# Reading side-chain replacements in a minibinder against a sigma-70 region 2 protein

The target is an RNA polymerase sigma-70 region 2 domain-containing protein from Chryseobacterium: MKTNSIRKYSDNELHLLIQKKNKTAFTLLYEYYGSMIYGLAMHALKSKELADEIVELTFIKVWDSIHLFKLQKKTFCMWLVGLFIATAQDYLESKNIEFVFKNSGFPSFTFEIIGEKAC

The starting design is a 90-residue minibinder: MSLEELFDATFNAFNEGDIEKAAELLVELMIKMEEEGRDPSEFVHFGGNEELDKEMVKLVEKAKREGFKELKEELKKLAKRQFEERRKRQ

Predicted complex (target, then binder):
């Protein structure tokens, strides 16, 4: 049944399983939220190359950051968006890429690339 | 509903397999973005299918000129196709 296979885990179940390092839950997390973060990344970065890399790094960071998720503070979706923003900033800085982060309120945020510091 | 609540509800519906509801909520999110003076083009790549996403880019640009409410049914139909294509890969 398609319905049963689609509803394998709720967000609450996923975050608890990821806290326990369940690899299947992590795979499902990417299946559930990968397109969401990719869509935001494409708009925010205007670069498929940057979006692909930063999205991958965001989901890798979930392992290290899931203990910071507080359900009563944010939905898991909104927490993951915050993790993406932080990951993008860290990545661009690590590559010496100059940018201006503009946040006009969720979901309107962009990383305007000014240029790269080759030196 | 706030933009954050609509965004969350859209992807919760998609994750639960209610593609019709997910498409409806995505269009309502676009309408609310327009009402707040924001750019709904932020939501055109969620299907992950290059051809359909390009179609959505064109339709959203048309809706920016003609009104999102005027194109609501067309937007919903295309969003449904985007989410259906995404679901098939699972």
């Amino acid at each position: 049944m398609k319905t049963n296979s689609i509803r394998k885990y709720s967000d609450n179940e996923l975050h608890l399983l990821i806290q326990k390092k369940n690899k299947t839950a992590f795979t499902l997390l990417y299946e559930y939220y990968g397109s969401m973060i990719y869509g935001l990344a494409m708009h925010a970065l205007k670069s498929k190359e940057l979006a692909d890399e930063i999205v991958e790094l965001t989901f890798i960071k979930v392992w290290d950051s899931i203990h910071l998720f507080k359900l009563q503070k944010k939905t898991f979706c909104m927490w993951l968006v915050g993790l993406f923003i932080a990951t993008a900033q860290d990545y661009l800085e690590s590559k010496n890429i100059e940018f201006v982060f503009k946040n006009s309120g969720f979901p309107s945020f962009t990383f305007e690339i000014i240029g790269e510091k080759a030196c | 509903m706030s933009l954050e609540e609509l965004f969350d509800a859209t992807f919760n519906a998609f994750n639960e397999g209610d593609i019709e509801k997910a498409a409806e909520l995505l269009v309502e999110l676009m309408i609310k973005m327009e009402e707040e003076g924001r750019d709904p083009s932020e939501f055109v790549h969620f299907g992950g299918n290059e051809e359909l996403d390009k179609e959505m880019v064109k339709l959203v640009e048309k809706a920016k000129r003609e009104g999102f409410k005027e194109l609501k049914e067309e937007l919903k139909k295309l969003a449904k196709r985007q989410f259906e294509e995404r679901r098939k890969r699972q």

The site combines a helical face of the target, including M36, L40, H43 and C77, with a strand-and-loop segment from S104 to S108. All structures and binding effects described here come from prediction, not measurement. Each variant is made from, and compared with, the best design so far, called the parent.

## Around target F106 to S108

The first variant carries L3->F in the binder's first helix, where leucine rests against target P107. Following this replacement, the complex shows impaired predicted binding. No reliable bound structure emerges, so a poor fit of the larger ring is only a possibility.

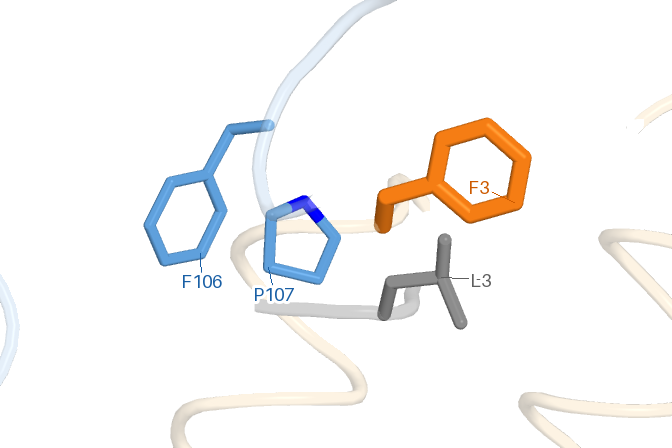
Binder L3->F near target F106 and P107, with the old side chain gray, the new one orange and target residues blue. In every panel, a dashed line is a polar contact in that particular model; the text counts only contacts that most of the models share.

The next variant combines R38->Y, E42->D and H45->G in a binder loop. R38 hydrogen-bonds to target S108 and the backbone of G105 and F106, E42 touches H43 and bonds to S108, and H45 meets M42. Introducing these replacements is predicted to lower binding sharply. The binder cannot be placed with confidence, and lost hydrogen bonds or a more flexible loop could each contribute.

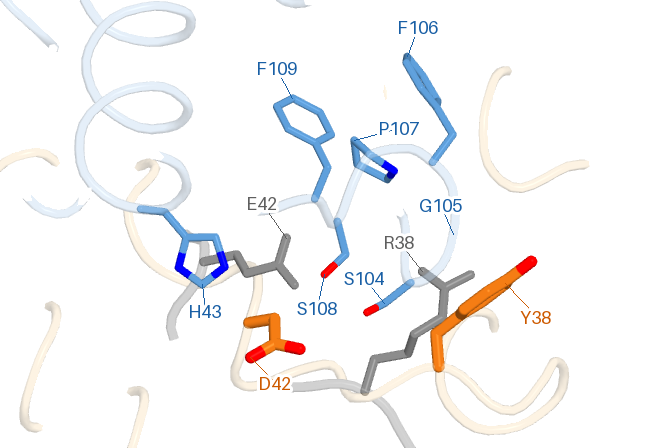
R38->Y and E42->D beside target H43 and S104 to F109.

Another variant joins E16->R, at a contact with target R7, to R38->K and H45->A, which face the G105 region and M42. Following these replacements, computed binding is reduced. The bound arrangement is uncertain. Lysine may not reproduce arginine's branched hydrogen bonding, but its effect is not isolated.

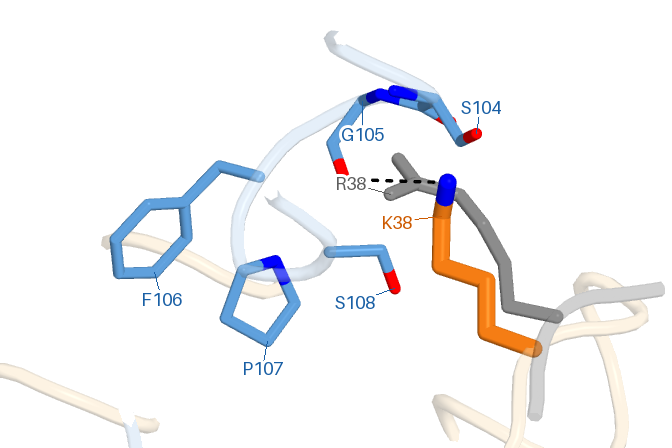
R38->K beside target S104 to S108.

E42->A shortens the glutamate that touches target H43 and bonds to S108. With the binder modified this way, its predicted affinity holds steady, and the parent is kept. Alanine still touches H43, while binder R38 gains a bond to the target S104 backbone and binder F46 leaves target L40. The glutamate's hydrogen bonds may be worth little more than the water contacts they displace.

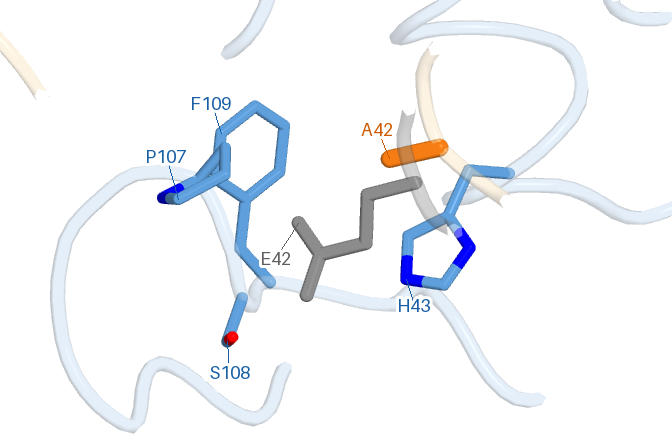
E42->A near target H43, P107 and S108.

R38->Y and E42->D now appear with H45 intact, changing side chains that both bond to target S108. Following this pair, the complex shows severely impaired predicted binding, with no dependable pose. The earlier glycine is therefore not needed for a large loss. Tyrosine's rigid ring or aspartate's shorter reach may be responsible.

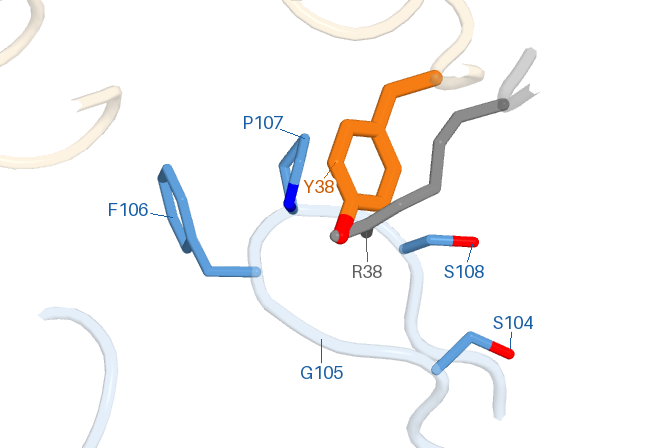
R38->Y beside target S104 to S108.

## The helical face and its borders

R86->E reverses a charge in the binder's tail, where arginine bonds to the backbone of target E31 and lies against S35. Introducing it is expected to leave binding about the same, and it is not retained. Glutamate only grazes S35, and binder F46 loses contact with target M36, G39 and L40. The contacts do not explain why these losses cost so little.

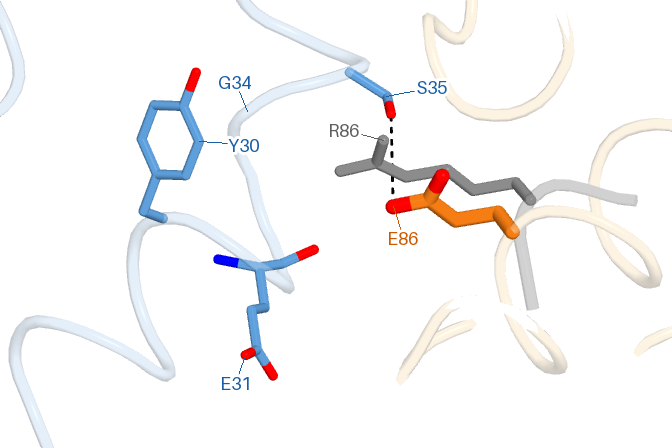
R86->E near target E31 and S35.

N15->D and M33->R both add charges. Binder N15 touches target Y32 and hydrogen-bonds to Y33, while binder M33, in the second helix, sits against target P107. Following these replacements, modelled binding is greatly reduced. No trustworthy pose is available, but either charge may be costly against these uncharged surfaces.

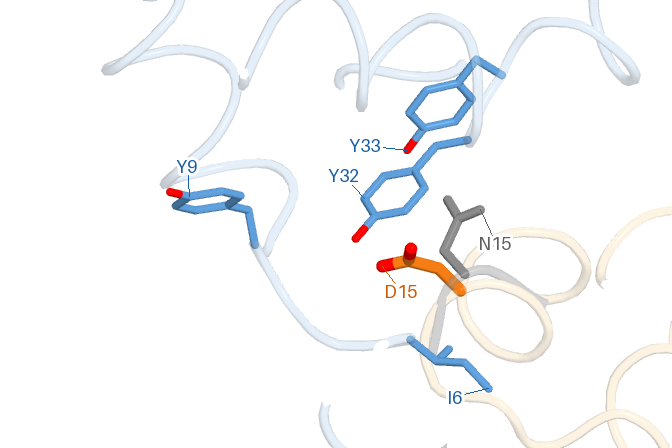
N15->D near target Y32 and Y33, with the variant laid onto the parent's pose.

E42->Y puts an aromatic ring in place of the glutamate contacting target H43 and S108. Through this replacement, the binder's predicted affinity rises, and the variant becomes the parent. Tyrosine gives up the S108 hydrogen bonds and lies across H43, P107 and S108, while binder F46 loses target L40. Broader packing probably suits this spot, since rings fit well against proline and histidine.

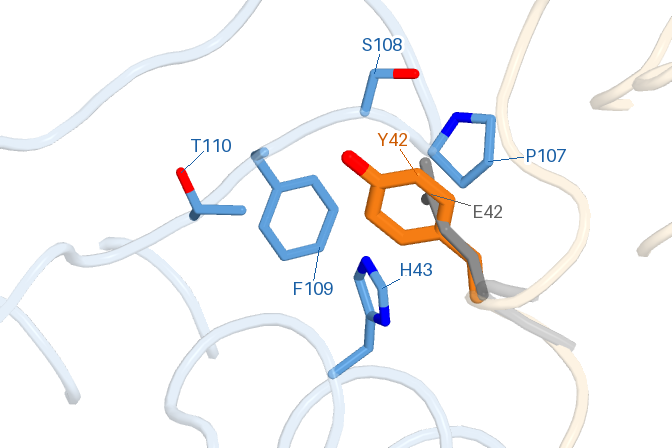
E42->Y near target H43, P107 and S108.

E16->Q neutralizes a first-helix residue that, in this parent, only brushes target N4. Following the replacement, the complex shows essentially unchanged predicted binding, so E16 stays. Glutamine makes only a glancing contact with target R7, suggesting that this rim position contributes little.

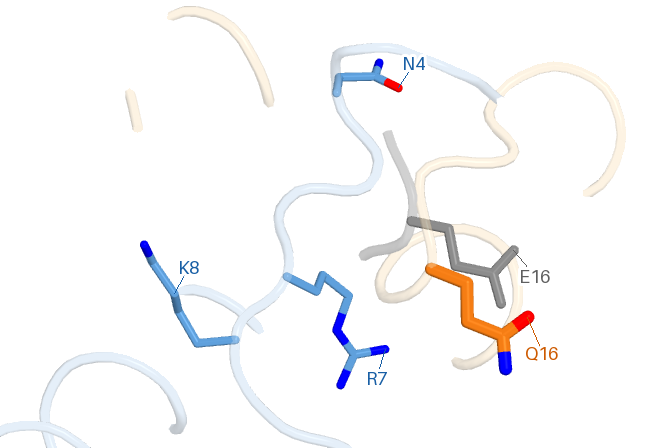
E16->Q near target N4, R7 and K8.

Y42->A removes the ring from target H43, P107 and S108, while R86->E replaces the arginine lying against S35. Introducing the pair is predicted to raise binding, and both pass into the new parent. A42 keeps the H43 contact, and E86 hydrogen-bonds to S35. Binder F7 gains target V81, binder F43 gains L40, and binder F46 trades its M36 contact for a backbone bond to S35.

Neither A42 nor E86 helps alone in the starting design. Together they may let the binder settle differently, so single replacements can be a poor guide to combinations.

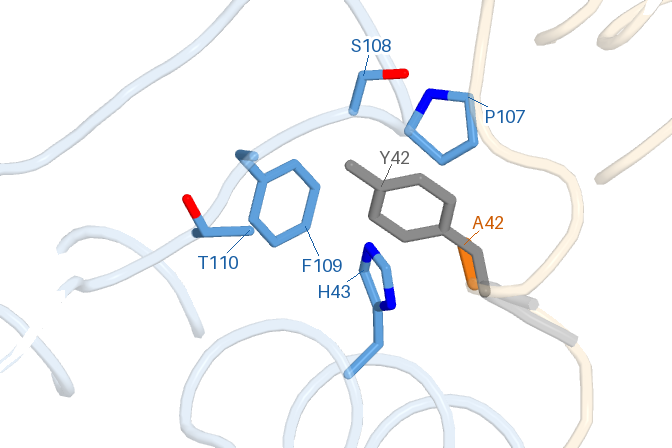
Y42->A near target H43, P107 and S108.

## The hydrophobic patch around target L40 and C77

F43->L shrinks a binder loop residue that contacts target L40 and P107. Following this replacement, computed binding is enhanced, and L43 is carried forward. Leucine scarcely reaches P107, but binder F7 gains target C77, the binder D39 backbone bonds to S108, and binder R87 meets N4. Binder R38 loses its bond to target G105. The smaller side chain may make room for neighbouring contacts to improve.

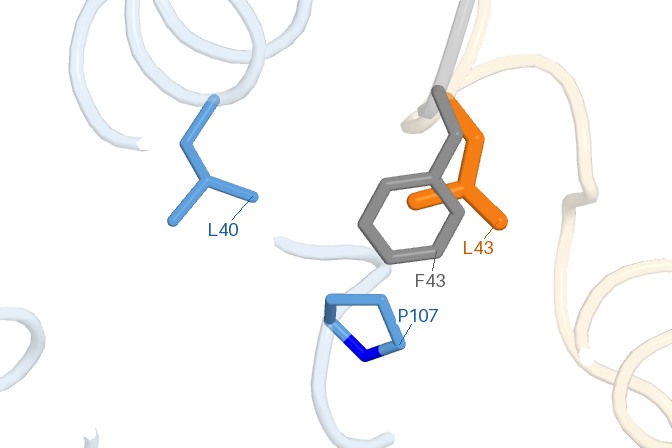
F43->L beside target L40 and P107.

D8->L replaces a first-helix aspartate that touches and hydrogen-bonds to target T75. With this modification, predicted affinity holds steady, and the parent keeps D8. Leucine leans on target C77 instead, while binder E50 gains target K48 and binder R87 loses N4. Nonpolar contact seems roughly to offset the lost hydrogen bond.

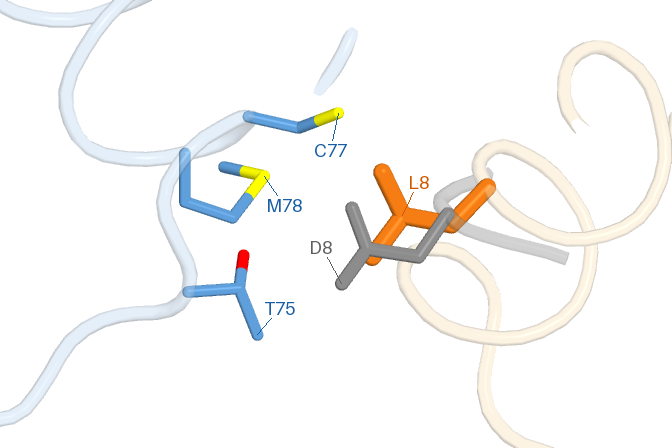
D8->L near target T75, C77 and M78.

## The binder's first helix, loop and tail

The next variant combines L3->F, R38->Q and E86->P. In the parent, L3 skims target F106, R38 touches G105 and bonds to the F106 backbone, and E86 bonds to S35. Following these replacements, the complex shows improved predicted binding, and all three enter the parent.

F3 now rests on F106, Q38 bonds to the target S104 backbone, and P86 hardly contacts S35. Binder F46 regains target M36, G39 and L40, while binder Q90 lets go of E31. Better hydrophobic packing may outweigh the lost polar contacts, though no single replacement can take the credit. L3->F alone is unfavorable in the starting design, so its companions matter.

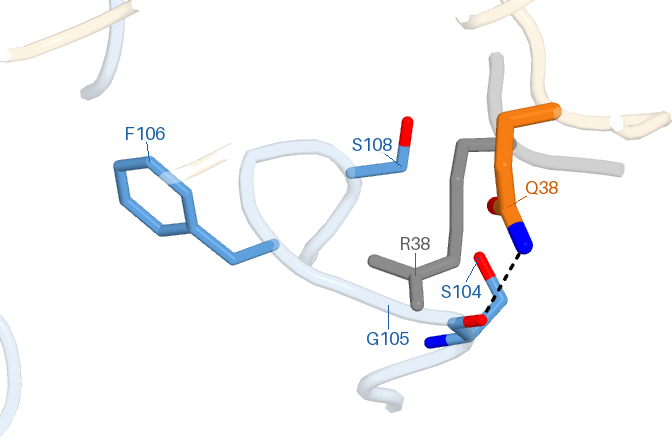
R38->Q beside target S104, G105, F106 and S108.

E84->Q removes a charge in the binder's fourth helix, at a position with no persistent target contact. Introducing it is predicted to lower binding, so E84 stays. Glutamine likewise makes no lasting contact, and binder N15 gains packing against target Y33. These contacts do not account for the decline.

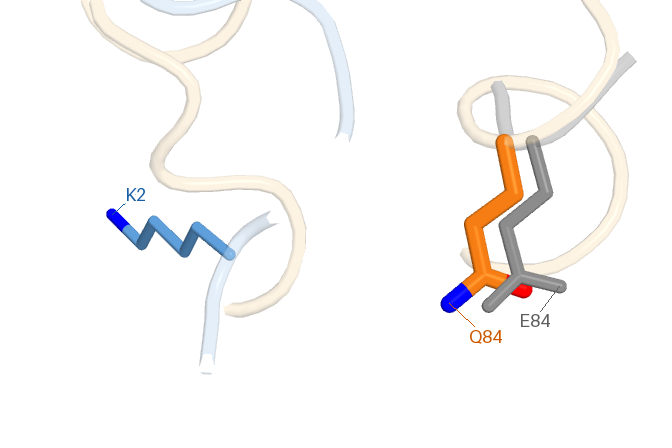
E84->Q with target K2.

F7->I, F11->Y and G47->I come together. Binder F7 nestles among target M36, L40, C77, F106 and P107, F11 touches M36, and G47 has no stable target partner. Following these replacements, modelled binding is greatly reduced, and the parent stands. The pose is unresolved. Losing the central ring, adding a hydroxyl beside methionine or restricting a glycine loop could each be harmful.

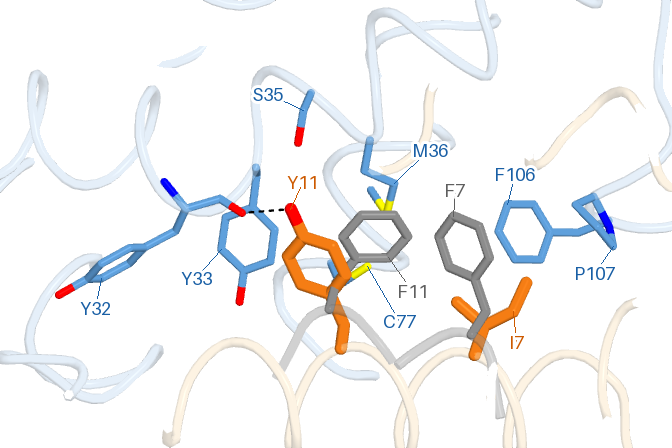
F7->I and F11->Y near target M36, C77, F106 and P107.

A42->E restores the starting glutamate where alanine now contacts target H43, P107 and S108. Through this replacement, the binder's predicted affinity falls steeply, and A42 is kept. Glutamate hydrogen-bonds to H43 and S108 but leaves P107, which binder F3 now touches. Binder Q38 switches its bond from the target S104 backbone to S108.

Glutamate and alanine fare alike in the starting design, which has R38. One possible reading is that the negative charge is tolerated with that arginine nearby and becomes costly without it, despite the hydrogen bonds.

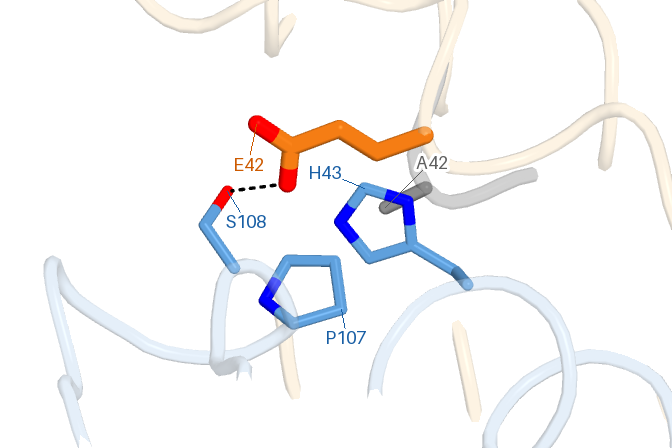
A42->E beside target H43, P107 and S108.

## The interface as a whole

The best design carries L3->F, R38->Q, E42->A, F43->L and R86->P, and is predicted to bind far better than the start: MSFEELFDATFNAFNEGDIEKAAELLVELMIKMEEEGQDPSALVHFGGNEELDKEMVKLVEKAKREGFKELKEELKKLAKRQFEEPRKRQ

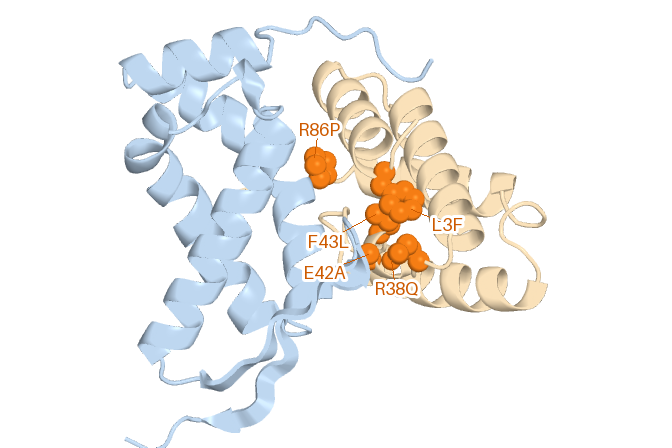
The final complex, with the target pale blue, the binder pale orange and side chains that differ from the start as orange spheres.

The predictions favor a hydrophobic center, with binder F3, F7, F11 and F46 covering target M36, L40, C77 and F106, and binder M33 against P107. Polar contacts surround it in the confidently modelled final complex: binder D8 with target T75, N15 with Y33, and Q38 with the S104 backbone. Binder R87 bonds to target Y30 and forms a salt bridge with D52. Most of these roles rest on the structure or on combined replacements.

In the binder loop, the predictions prefer leucine to phenylalanine at 43 and an uncharged residue at 42, especially alongside Q38. Position 86 accepts varied side chains, and 8 tolerates leucine. They disfavor glutamate at 42 in the final setting, glutamine at 84, tyrosine at 38 paired with aspartate at 42, aspartate at 15 paired with arginine at 33, and the joint replacement of F7, F11 and G47.